Fitting a nanobody to the helical face of YtpP

A surface that mixes oily side chains with charged ones asks two things of a binder: it must cover the hydrophobic groups closely, and it must leave the neighboring charges with either water or a polar partner. The site here, on the thioredoxin-like protein YtpP from Candidatus Izimaplasma, is such a surface, and the binder is a nanobody. All structures here are models, and every verdict on binding is a prediction drawn from the modelled interface rather than a measurement.

Target sequence: MNLKKLKNLKEFYDVVETEEKVVIYFSTTFCPDCVILNPYLRVLEKDFRDYNFYGCNRDRFIDLAKHLEIYGVPSFLVFEKGEETGRLVNKLRKSYIEVKTFIDSTITK

Starting nanobody: QVQLQESGGGLVQPGGSLRLSCAASGTTRDLYAMGWYRQAPGKERELVASILGDNPPDYAESVEGRFTISRDNVKNTLYLQMNSLKPEDTAMYYCRDGLRGSWGQGTQVTVSS

Structure prediction before any mutation:
């Protein structure tokens, strides 16, 4: 199954505020590095069962991505209790272990 | 990172008006997705008004017609004009930057006769 996809800006705004633990995964339609990572997104969801994962297509959310400074994909933002707790944002390919280690590093006790 | 500072709260009689300000400091980026929230003692924090991208402003039913949200991207300031205030509007008011999940420290609004 694919990640839930954000439909619009209002959903982004509401999800990040109302849900206690959220991961936003940024990708584009033509992204070889995203394709390599895609099989592991479900594994990441299982690793972090308390987190709700959402996909965000940067080509369809150009203004949001610009304002968030998502200048490369694949990229990840993590929110907890309405606040950003971490971001992994760049144009480089990312392995499952790198993403898992990043998310682990954002967890607030 | 954006820092948010609310001001303009105070004590006002029922039927009165207040204008809240939320000054954003840090980068020169537009106030793209912003909202005002309030929290009364013993209650959950609730969304009062939001202005998201180019969408029309959105309001909680309890304040629609009485409150107006606006932003000035030249001054990097978000506003909440509150008219026809009622005792049930008494709360701590917060502004929020929804892109970064940032919150201000809050400004108290008290409406009492």
């Amino acid at each position: 199954m694919n990640l839930k996809k954000l439909k619009n800006l209002k959903e982004f705004y509401d999800v990040v505020e109302t849900e206690e633990k959220v991961v936003i995964y940024f990708s584009t339609t033509f992204c070889p590095d995203c394709v390599i990572l895609n099989p592991y997104l479900r594994v990441l969801e299982k690793d972090f069962r308390d987190y709700n994962f959402y996909g965000c297509n940067r080509d369809r959310f150009i203004d949001l991505a610009k304002h968030l400074e998502i200048y490369g994909v694949p990229s990840f933002l993590v929110f907890e209790k309405g606040e950003e707790t971490g971001r992994l944002v760049n144009k480089l390919r990312k392995s499952y272990i790198e993403v898992k280690t990043f998310i682990d590093s954002t967890i607030t006790k | 990172q954006v820092q948010l500072q609310e001001s303009g709260g105070g004590l006002v009689q029922p039927g009165g008006s207040l204008r809240l300000s939320c000054a954003a400091s840090g980068t020169t980026r537009d106030l793209y997705a912003m909202g005002w929230y309030r929290q009364a003692p013993g209650k959950e924090r609730e969304l009062v008004a939001s202005i998201l991208g180019d969408n029309p402003p959105d309001y909680a039913e309890s304040v629609e017609g009485r409150f107006t949200i606006s932003r000035d991207n030249v001054k990097n300031t978000l506003y909440l004009q509150m008219n026809s205030l009622k005792p049930e509007d008494t709360a701590m008011y917060y502004c929020r930057d929804g892109l970064r999940g940032s919150w201000g420290q809050g400004t108290q609004v008290t409406v009492s006769s």

Numbering runs sequentially along each chain, without an antibody numbering scheme. On the target, one helical stretch presents Leu9, Lys10, Phe12, Tyr13 and Glu17, and another presents Asp63, Leu64, His67 and Leu68. Beside them lie the strand residues Phe79, Glu83 and Glu84 and the loop residue Gly82.

At the start, the target's Tyr13 is surrounded by the nanobody's Ala33, Tyr37 and Leu52, and forms hydrogen bonds involving Gly35 and Arg96. The nanobody's Tyr32 lies against Leu9, Asp63, Leu64 and His67, its Leu99 rests on His67 and Leu68, and its Arg100 pairs backbone to backbone with Glu84. Each round mutates the parent, the best design so far, and is compared with it. Mutations are always in the nanobody.

Round 1 combines Asn55Asp in CDR2 with Gly101Tyr in CDR3, and predicted affinity falls sharply. In the parent, Asn55 has no lasting contact with the target, and Gly101 only grazes the target's Gly82 and Glu83. The variant cannot be placed reliably, so neither the added charge nor the added ring can be singled out.

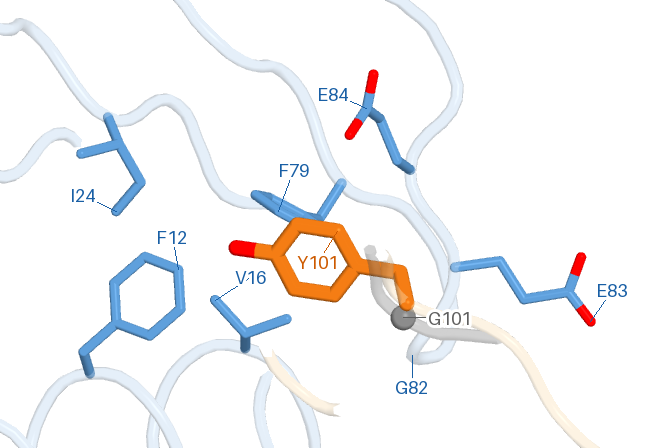
Gly101Tyr overlaid on the parent's pose near the target's Phe79, Gly82, Glu83 and Glu84, with old side chains in gray, new ones in orange and target residues in blue. These views use one predicted model apiece and draw its polar contacts as dashes; only those that persist from model to model count as bonds in the text.

Round 2 pairs Asp58Asn in CDR2 with Leu99Ile in CDR3. The modelled interface deteriorates badly. Asp58 sits at the fringe of the target's Lys10, while Leu99 covers His67 and Leu68. Both substitutions are chemically modest, yet no dependable binding mode emerges, and the contacts do not say why.

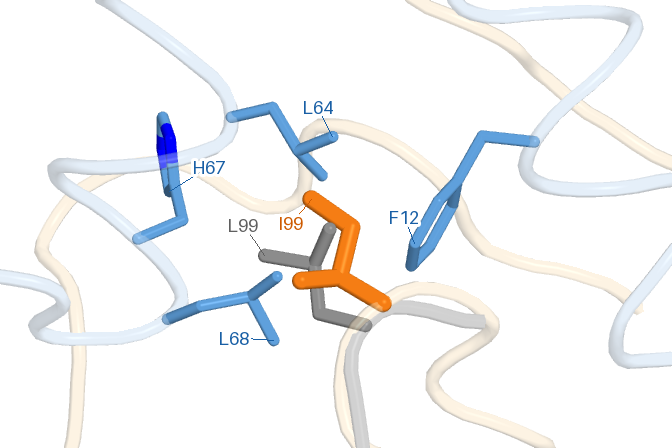
Leu99Ile with the target's Phe12, Leu64, His67 and Leu68.

In round 3, Asp58Asn together with Gly101Tyr is strongly disfavored by the calculation. One mutation removes a negative charge near the target's Lys10, and the other puts a ring where glycine skims Gly82 and Glu83. With the position of the nanobody uncertain, their effects cannot be separated.

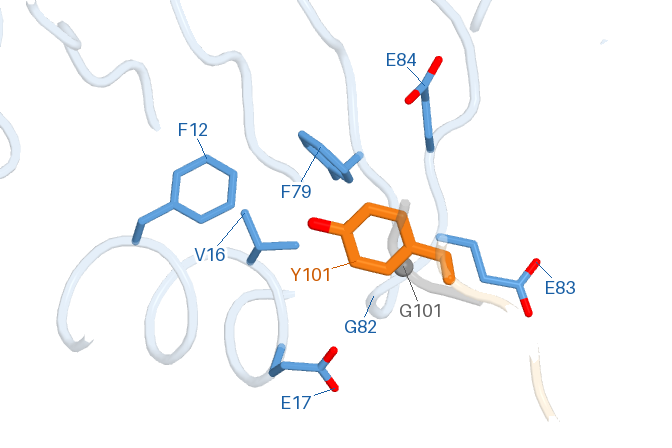
Gly101Tyr among the target's Phe79, Gly82, Glu83 and Glu84.

Round 4 makes Ala33Leu in CDR1, and predicted binding is stronger. Alanine reaches only the target's Tyr13, whereas leucine also meets Leu9 and Phe12. The nanobody's Leu52 gives up its contact with Leu9. The longer side chain probably helps by covering hydrophobic helix surface that a methyl group cannot reach. The Leu33 design becomes the parent.

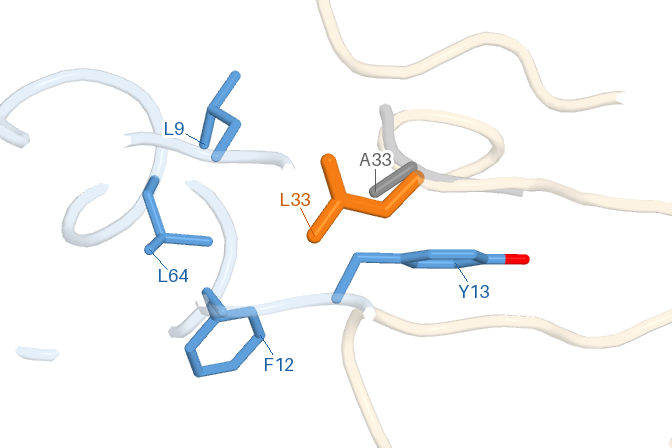
Ala33Leu beside the target's Leu9, Phe12, Tyr13 and Leu64.

Round 5 tries Gly101Tyr alone, and predicted affinity drops steeply. The glycine lies lightly against the target's Phe79, Gly82 and Glu83, and with tyrosine the model finds no convincing arrangement. This parent may not readily accommodate a ring there, though there are no new contacts with which to check that idea.

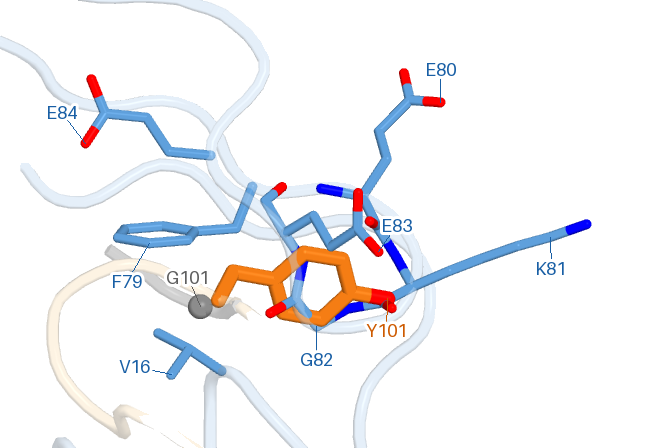
Gly101Tyr superimposed on the parent's pose, next to the target's Phe79, Gly82, Glu83 and Glu84.

With Gly98Tyr in CDR3, round 6 gives much weaker predicted binding. Gly98 just brushes the target's Phe12 and Tyr13, close to the patch that the nanobody's Leu33 covers, and the variant has no well-defined placement. A large ring may crowd that patch, or the loop may need a backbone shape that glycine adopts more easily.

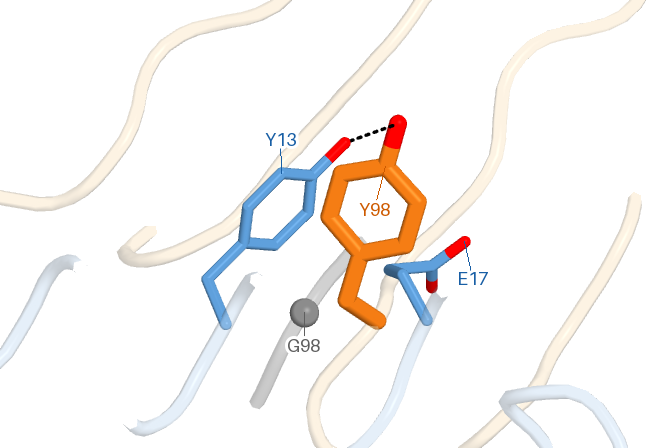
Gly98Tyr with the target's Tyr13 and Glu17.

Round 7 introduces Arg96Val and Gly101Ala, both in CDR3, and the calculation disfavors them heavily. Arg96 donates a hydrogen bond to the backbone of the target's Tyr13 and lies against Tyr13 and Glu17. Valine has neither that reach nor a positive charge to offer the glutamate, a plausible cost. However, the complex is too uncertain to inspect, and the new methyl group near Phe79 may contribute.

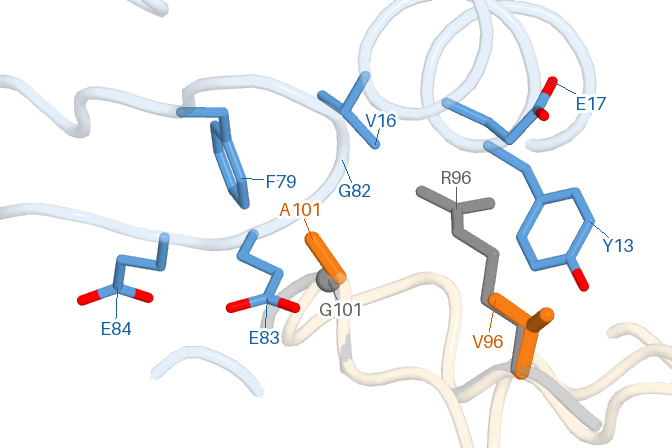
Arg96Val and Gly101Ala laid over the parent's pose, with the target's Tyr13, Glu17, Phe79 and Gly82.

Round 8 brings Asp30Ser in CDR1 and Leu99Met in CDR3. The modelled interface deteriorates greatly. Asp30 has only a glancing contact with the target's His67, while Leu99 sits on His67 and Leu68. Flexible methionine might fit less snugly than a branched side chain, but the variant yields no trustworthy structure, and the serine could equally be responsible.

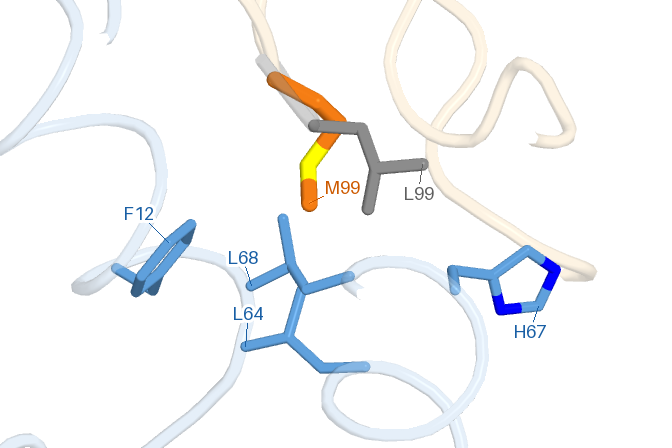
Leu99Met near the target's Phe12, Leu64, His67 and Leu68.

In round 9, the mutations are Gly101Tyr and Ser102Asn, and predicted affinity falls a long way. Both original residues make light contact around the target's Gly82, and the enlarged pair leaves the docking unresolved. Tyrosine alone has the same effect on this parent, so little is learned about asparagine.

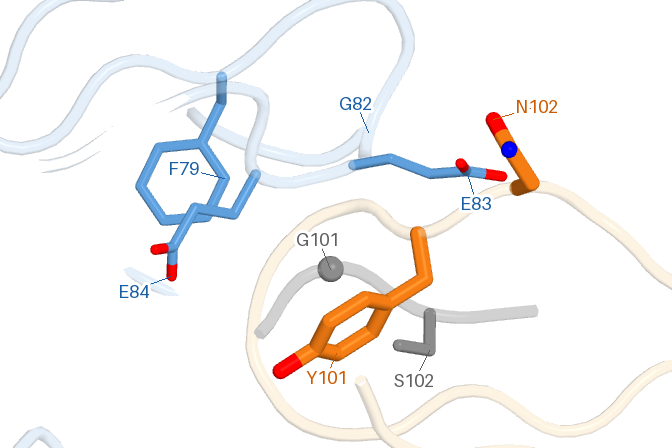
Gly101Tyr and Ser102Asn set onto the parent's pose beside the target's Phe79, Gly82, Glu83 and Glu84.

Round 10 tests Gly53Leu with Asn55Ile in CDR2, and predicted binding is far weaker. Both positions border the target's Leu9, which hydrophobic side chains could in principle cover. No reliable complex results, perhaps because the turn tolerates bulk poorly: glycine and asparagine both allow backbone angles that are costly for leucine and isoleucine.

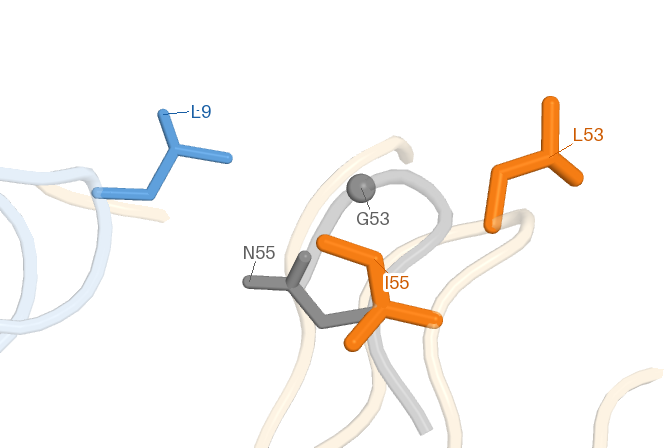
Gly53Leu and Asn55Ile overlaid on the parent's pose near the target's Leu9.

Round 11 joins Leu52Val in CDR2 to Ser102His in CDR3, and predicted affinity is essentially unchanged. Valine keeps leucine's contacts with the target's Lys10 and Tyr13 and adds Leu9, while histidine loses serine's slight touch on Gly82. Elsewhere, the nanobody's Ser50 meets Tyr13 and its Asp58 forms a salt bridge with Lys10, but Arg96 no longer leans on Tyr13. Gains and losses appear to cancel, and the parent is kept.

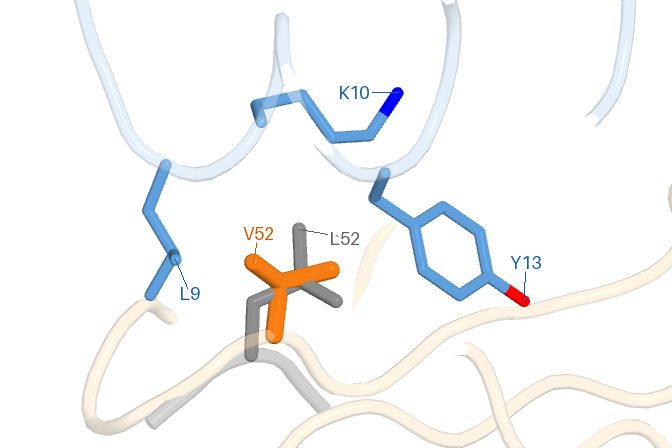
Leu52Val with the target's Leu9, Lys10 and Tyr13.

Round 12 combines Asn55Asp and Asp58Asn, and the modelled interface improves. In effect, a negative charge moves along CDR2. Asp55 remains at the edge of the target's Leu9, while Asn58 settles against Lys10, which the aspartate only grazed. The nanobody's Leu52 regains Leu9, and the backbone hydrogen bond from its Arg100 to the target's Glu84 disappears. Closer CDR2 packing may explain the gain, but neither mutation can claim it alone. Both pass into the new parent.

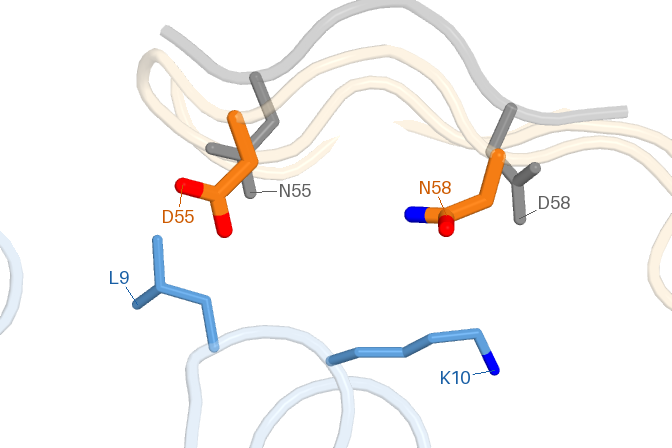
Asn55Asp and Asp58Asn alongside the target's Leu9 and Lys10.

Round 13 makes Gly98Tyr and Leu99Ile, a pair strongly disfavored by the calculation. Ile99 retains the target's His67 and Leu68, and Tyr98 lies against Tyr13 and Glu17, hydrogen bonding to Tyr13. The nanobody's Tyr37 trades its packing on Tyr13 for a hydrogen bond, Leu47 reaches Tyr13, and Arg96 forms a salt bridge with Glu17. However, Tyr13 loses its contact with Leu33 and its hydrogen bond to the Gly35 backbone. The new ring seems to disturb the seating of Tyr13, at a cost the added contacts do not repay.

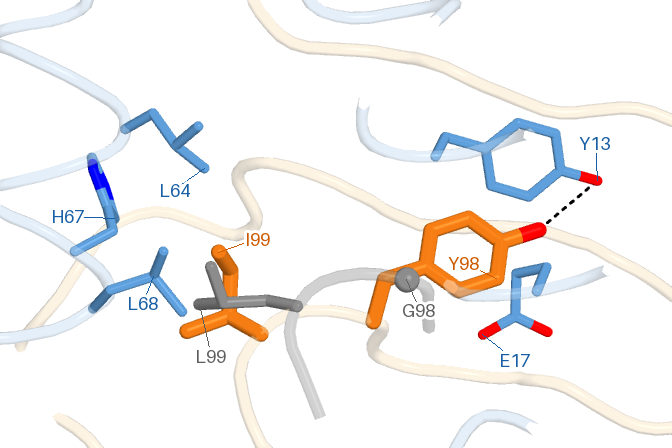
Gly98Tyr and Leu99Ile with the target's Tyr13, Glu17, Leu64, His67 and Leu68.

Round 14 applies Gly101Tyr to the current parent, and predicted binding stays about level. The ring now lies on the target's Phe79 and Glu84, with a hydrogen bond to Glu84. The nanobody's Tyr37 switches from packing to hydrogen bonding with Tyr13 and Glu17, Leu47 meets Tyr13, and the Gly35 hydrogen bond is lost. Only the CDR2 pair distinguishes this variant from that of round 5, so tolerance of the ring depends on distant residues, possibly through the release of Glu84 from Arg100. The parent stays.

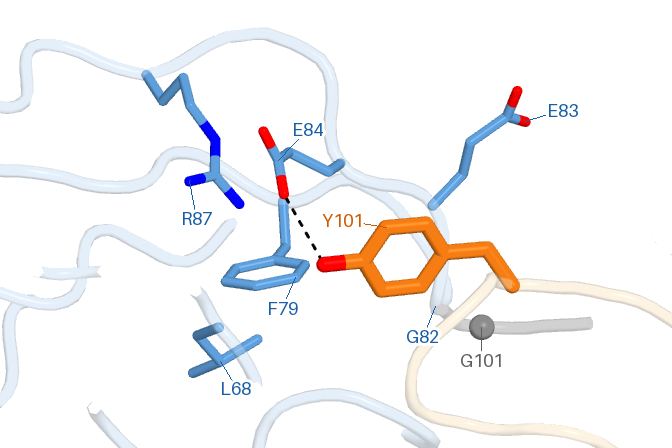
Gly101Tyr beside the target's Leu68, Phe79, Glu84 and Arg87.

In round 15, Gly53Met makes predicted affinity fall steeply. The glycine only skirts the target's Leu9, and methionine leaves the nanobody without a settled orientation. Read with round 10, this suggests that position 53 needs glycine's small size or backbone freedom.

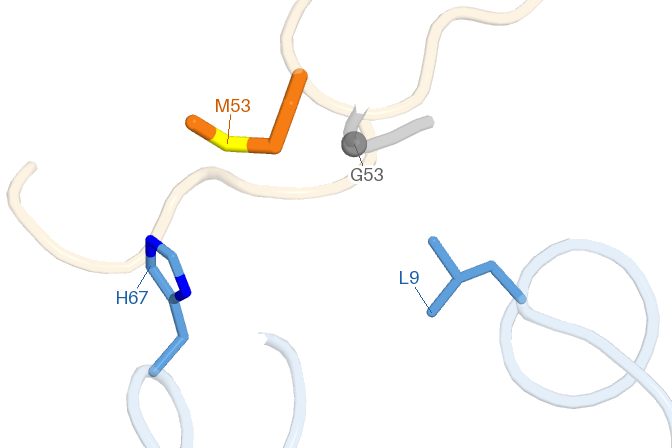
Gly53Met placed on the parent's pose near the target's Leu9 and His67.

Round 16 takes Leu99Ile by itself, and the modelled interface is neither better nor worse. Isoleucine covers the target's His67 and Leu68 as leucine does. A close approach of like charges, between the nanobody's Asp54 and the target's Asp63, goes away without evident benefit. The mutation is not kept, but its neutrality points to Tyr98 as the main liability in round 13.

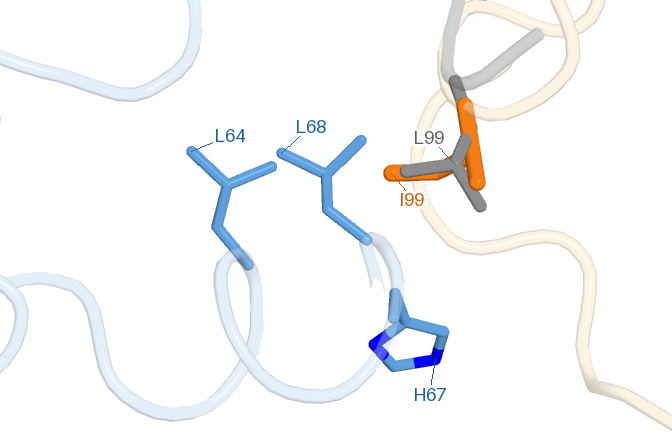
Leu99Ile against the target's Leu64, His67 and Leu68.

Round 17 installs Gly98Tyr and Gly101Tyr together. Predicted binding is much weaker. The glycines lightly touch the target at Phe12 and Tyr13 and at Gly82 and Glu83, respectively, and the double variant has no credible fit. Since this parent tolerates Tyr101, suspicion falls on Tyr98.

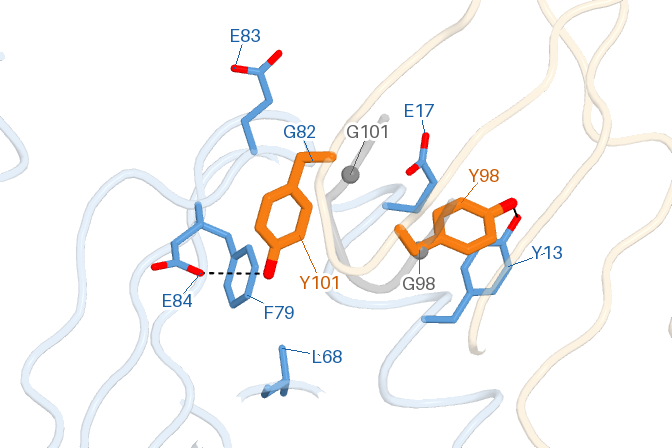
Gly98Tyr and Gly101Tyr with the target's Tyr13, Glu17, Phe79 and Glu84.

For round 18, Gly98Tyr is made alone, and the modelled interface deteriorates severely. Replacing the glycine next to the target's Phe12 and Tyr13 again leaves the complex undetermined. The CDR2 changes that make a ring acceptable at position 101 apparently do not do so here.

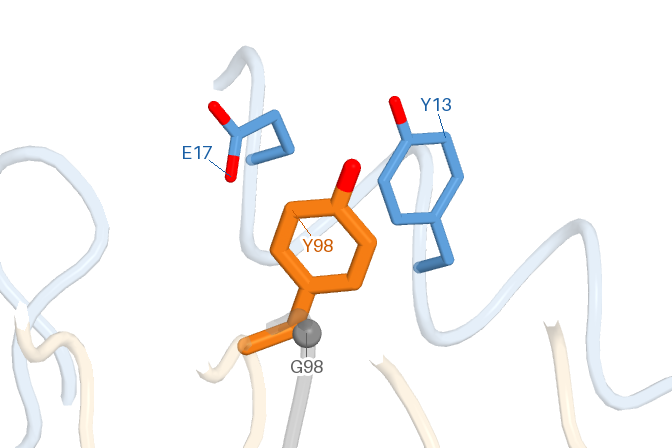
Gly98Tyr near the target's Tyr13 and Glu17.

Round 19 combines Leu99Ile with Gly101Tyr, and predicted affinity rises. Ile99 holds the target's His67 and Leu68, while Tyr101 reaches past glycine's marginal contacts to cover Phe79 and Glu84 and hydrogen bond to Glu84. As in round 14, the nanobody's Tyr37 exchanges packing for hydrogen bonds to Tyr13 and Glu17, Leu47 meets Tyr13, and the Gly35 bond is lost. Each mutation alone is neutral on this parent, so the gain belongs to the pair. Isoleucine's branching near the backbone may steady the loop that carries the ring, though the contacts do not reveal the cause. Both are kept.

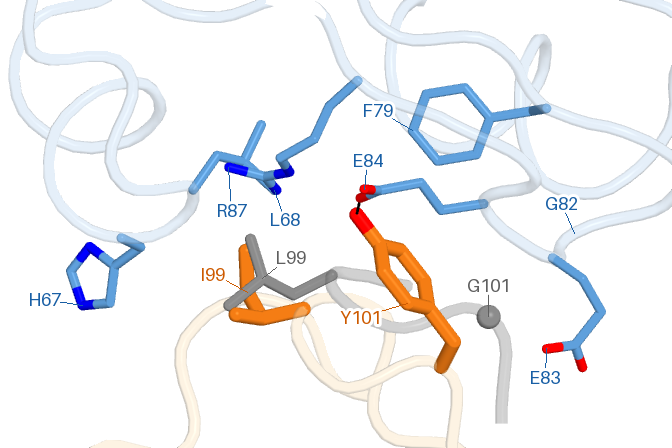
Leu99Ile and Gly101Tyr with the target's His67, Leu68, Phe79 and Glu84.

This design is the best overall, carrying Ala33Leu, Asn55Asp, Asp58Asn, Leu99Ile and Gly101Tyr. Its interface is modelled with confidence, and its predicted binding is far stronger than that of the starting nanobody.

Final nanobody: QVQLQESGGGLVQPGGSLRLSCAASGTTRDLYLMGWYRQAPGKERELVASILGDDPPNYAESVEGRFTISRDNVKNTLYLQMNSLKPEDTAMYYCRDGIRYSWGQGTQVTVSS

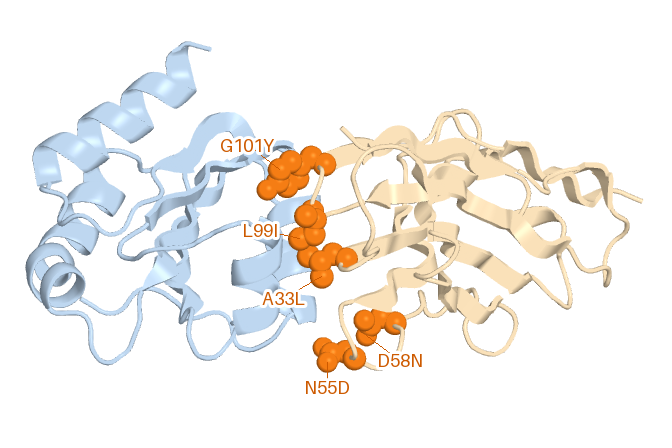
The whole final complex, with the target in pale blue, the nanobody in pale orange and side chains that differ from the start as orange spheres.

The predictions favor a binder built around the target's Tyr13. In the final model, leucines at nanobody positions 33, 47 and 52 surround that ring, with Leu33 extending to Phe12 and Leu52 to Leu9 and Lys10. Position 33 does better with leucine than with alanine. The target's Glu17 has polar partners, a hydrogen bond from Tyr37 and a salt bridge from Arg96. At Lys10, neutral Asn58 is favored when accompanied by Asp55.

On the other helical stretch, the nanobody's Tyr32 spans Asp63, Leu64 and His67, Asp30 hydrogen bonds to His67, and a branched hydrophobic residue at position 99 covers His67 and Leu68. Tyrosine at position 101 offers a ring to the target's Phe79 and a hydroxyl suited to Glu84, but is favored only alongside Ile99 and the altered CDR2.

The calculations argue against bulky replacements for the nanobody's Gly53 and Gly98 and, less conclusively, against giving up Arg96. They favor added contacts that preserve the hydrophobic cover on Tyr13, with each mutation judged in the sequence that will carry it.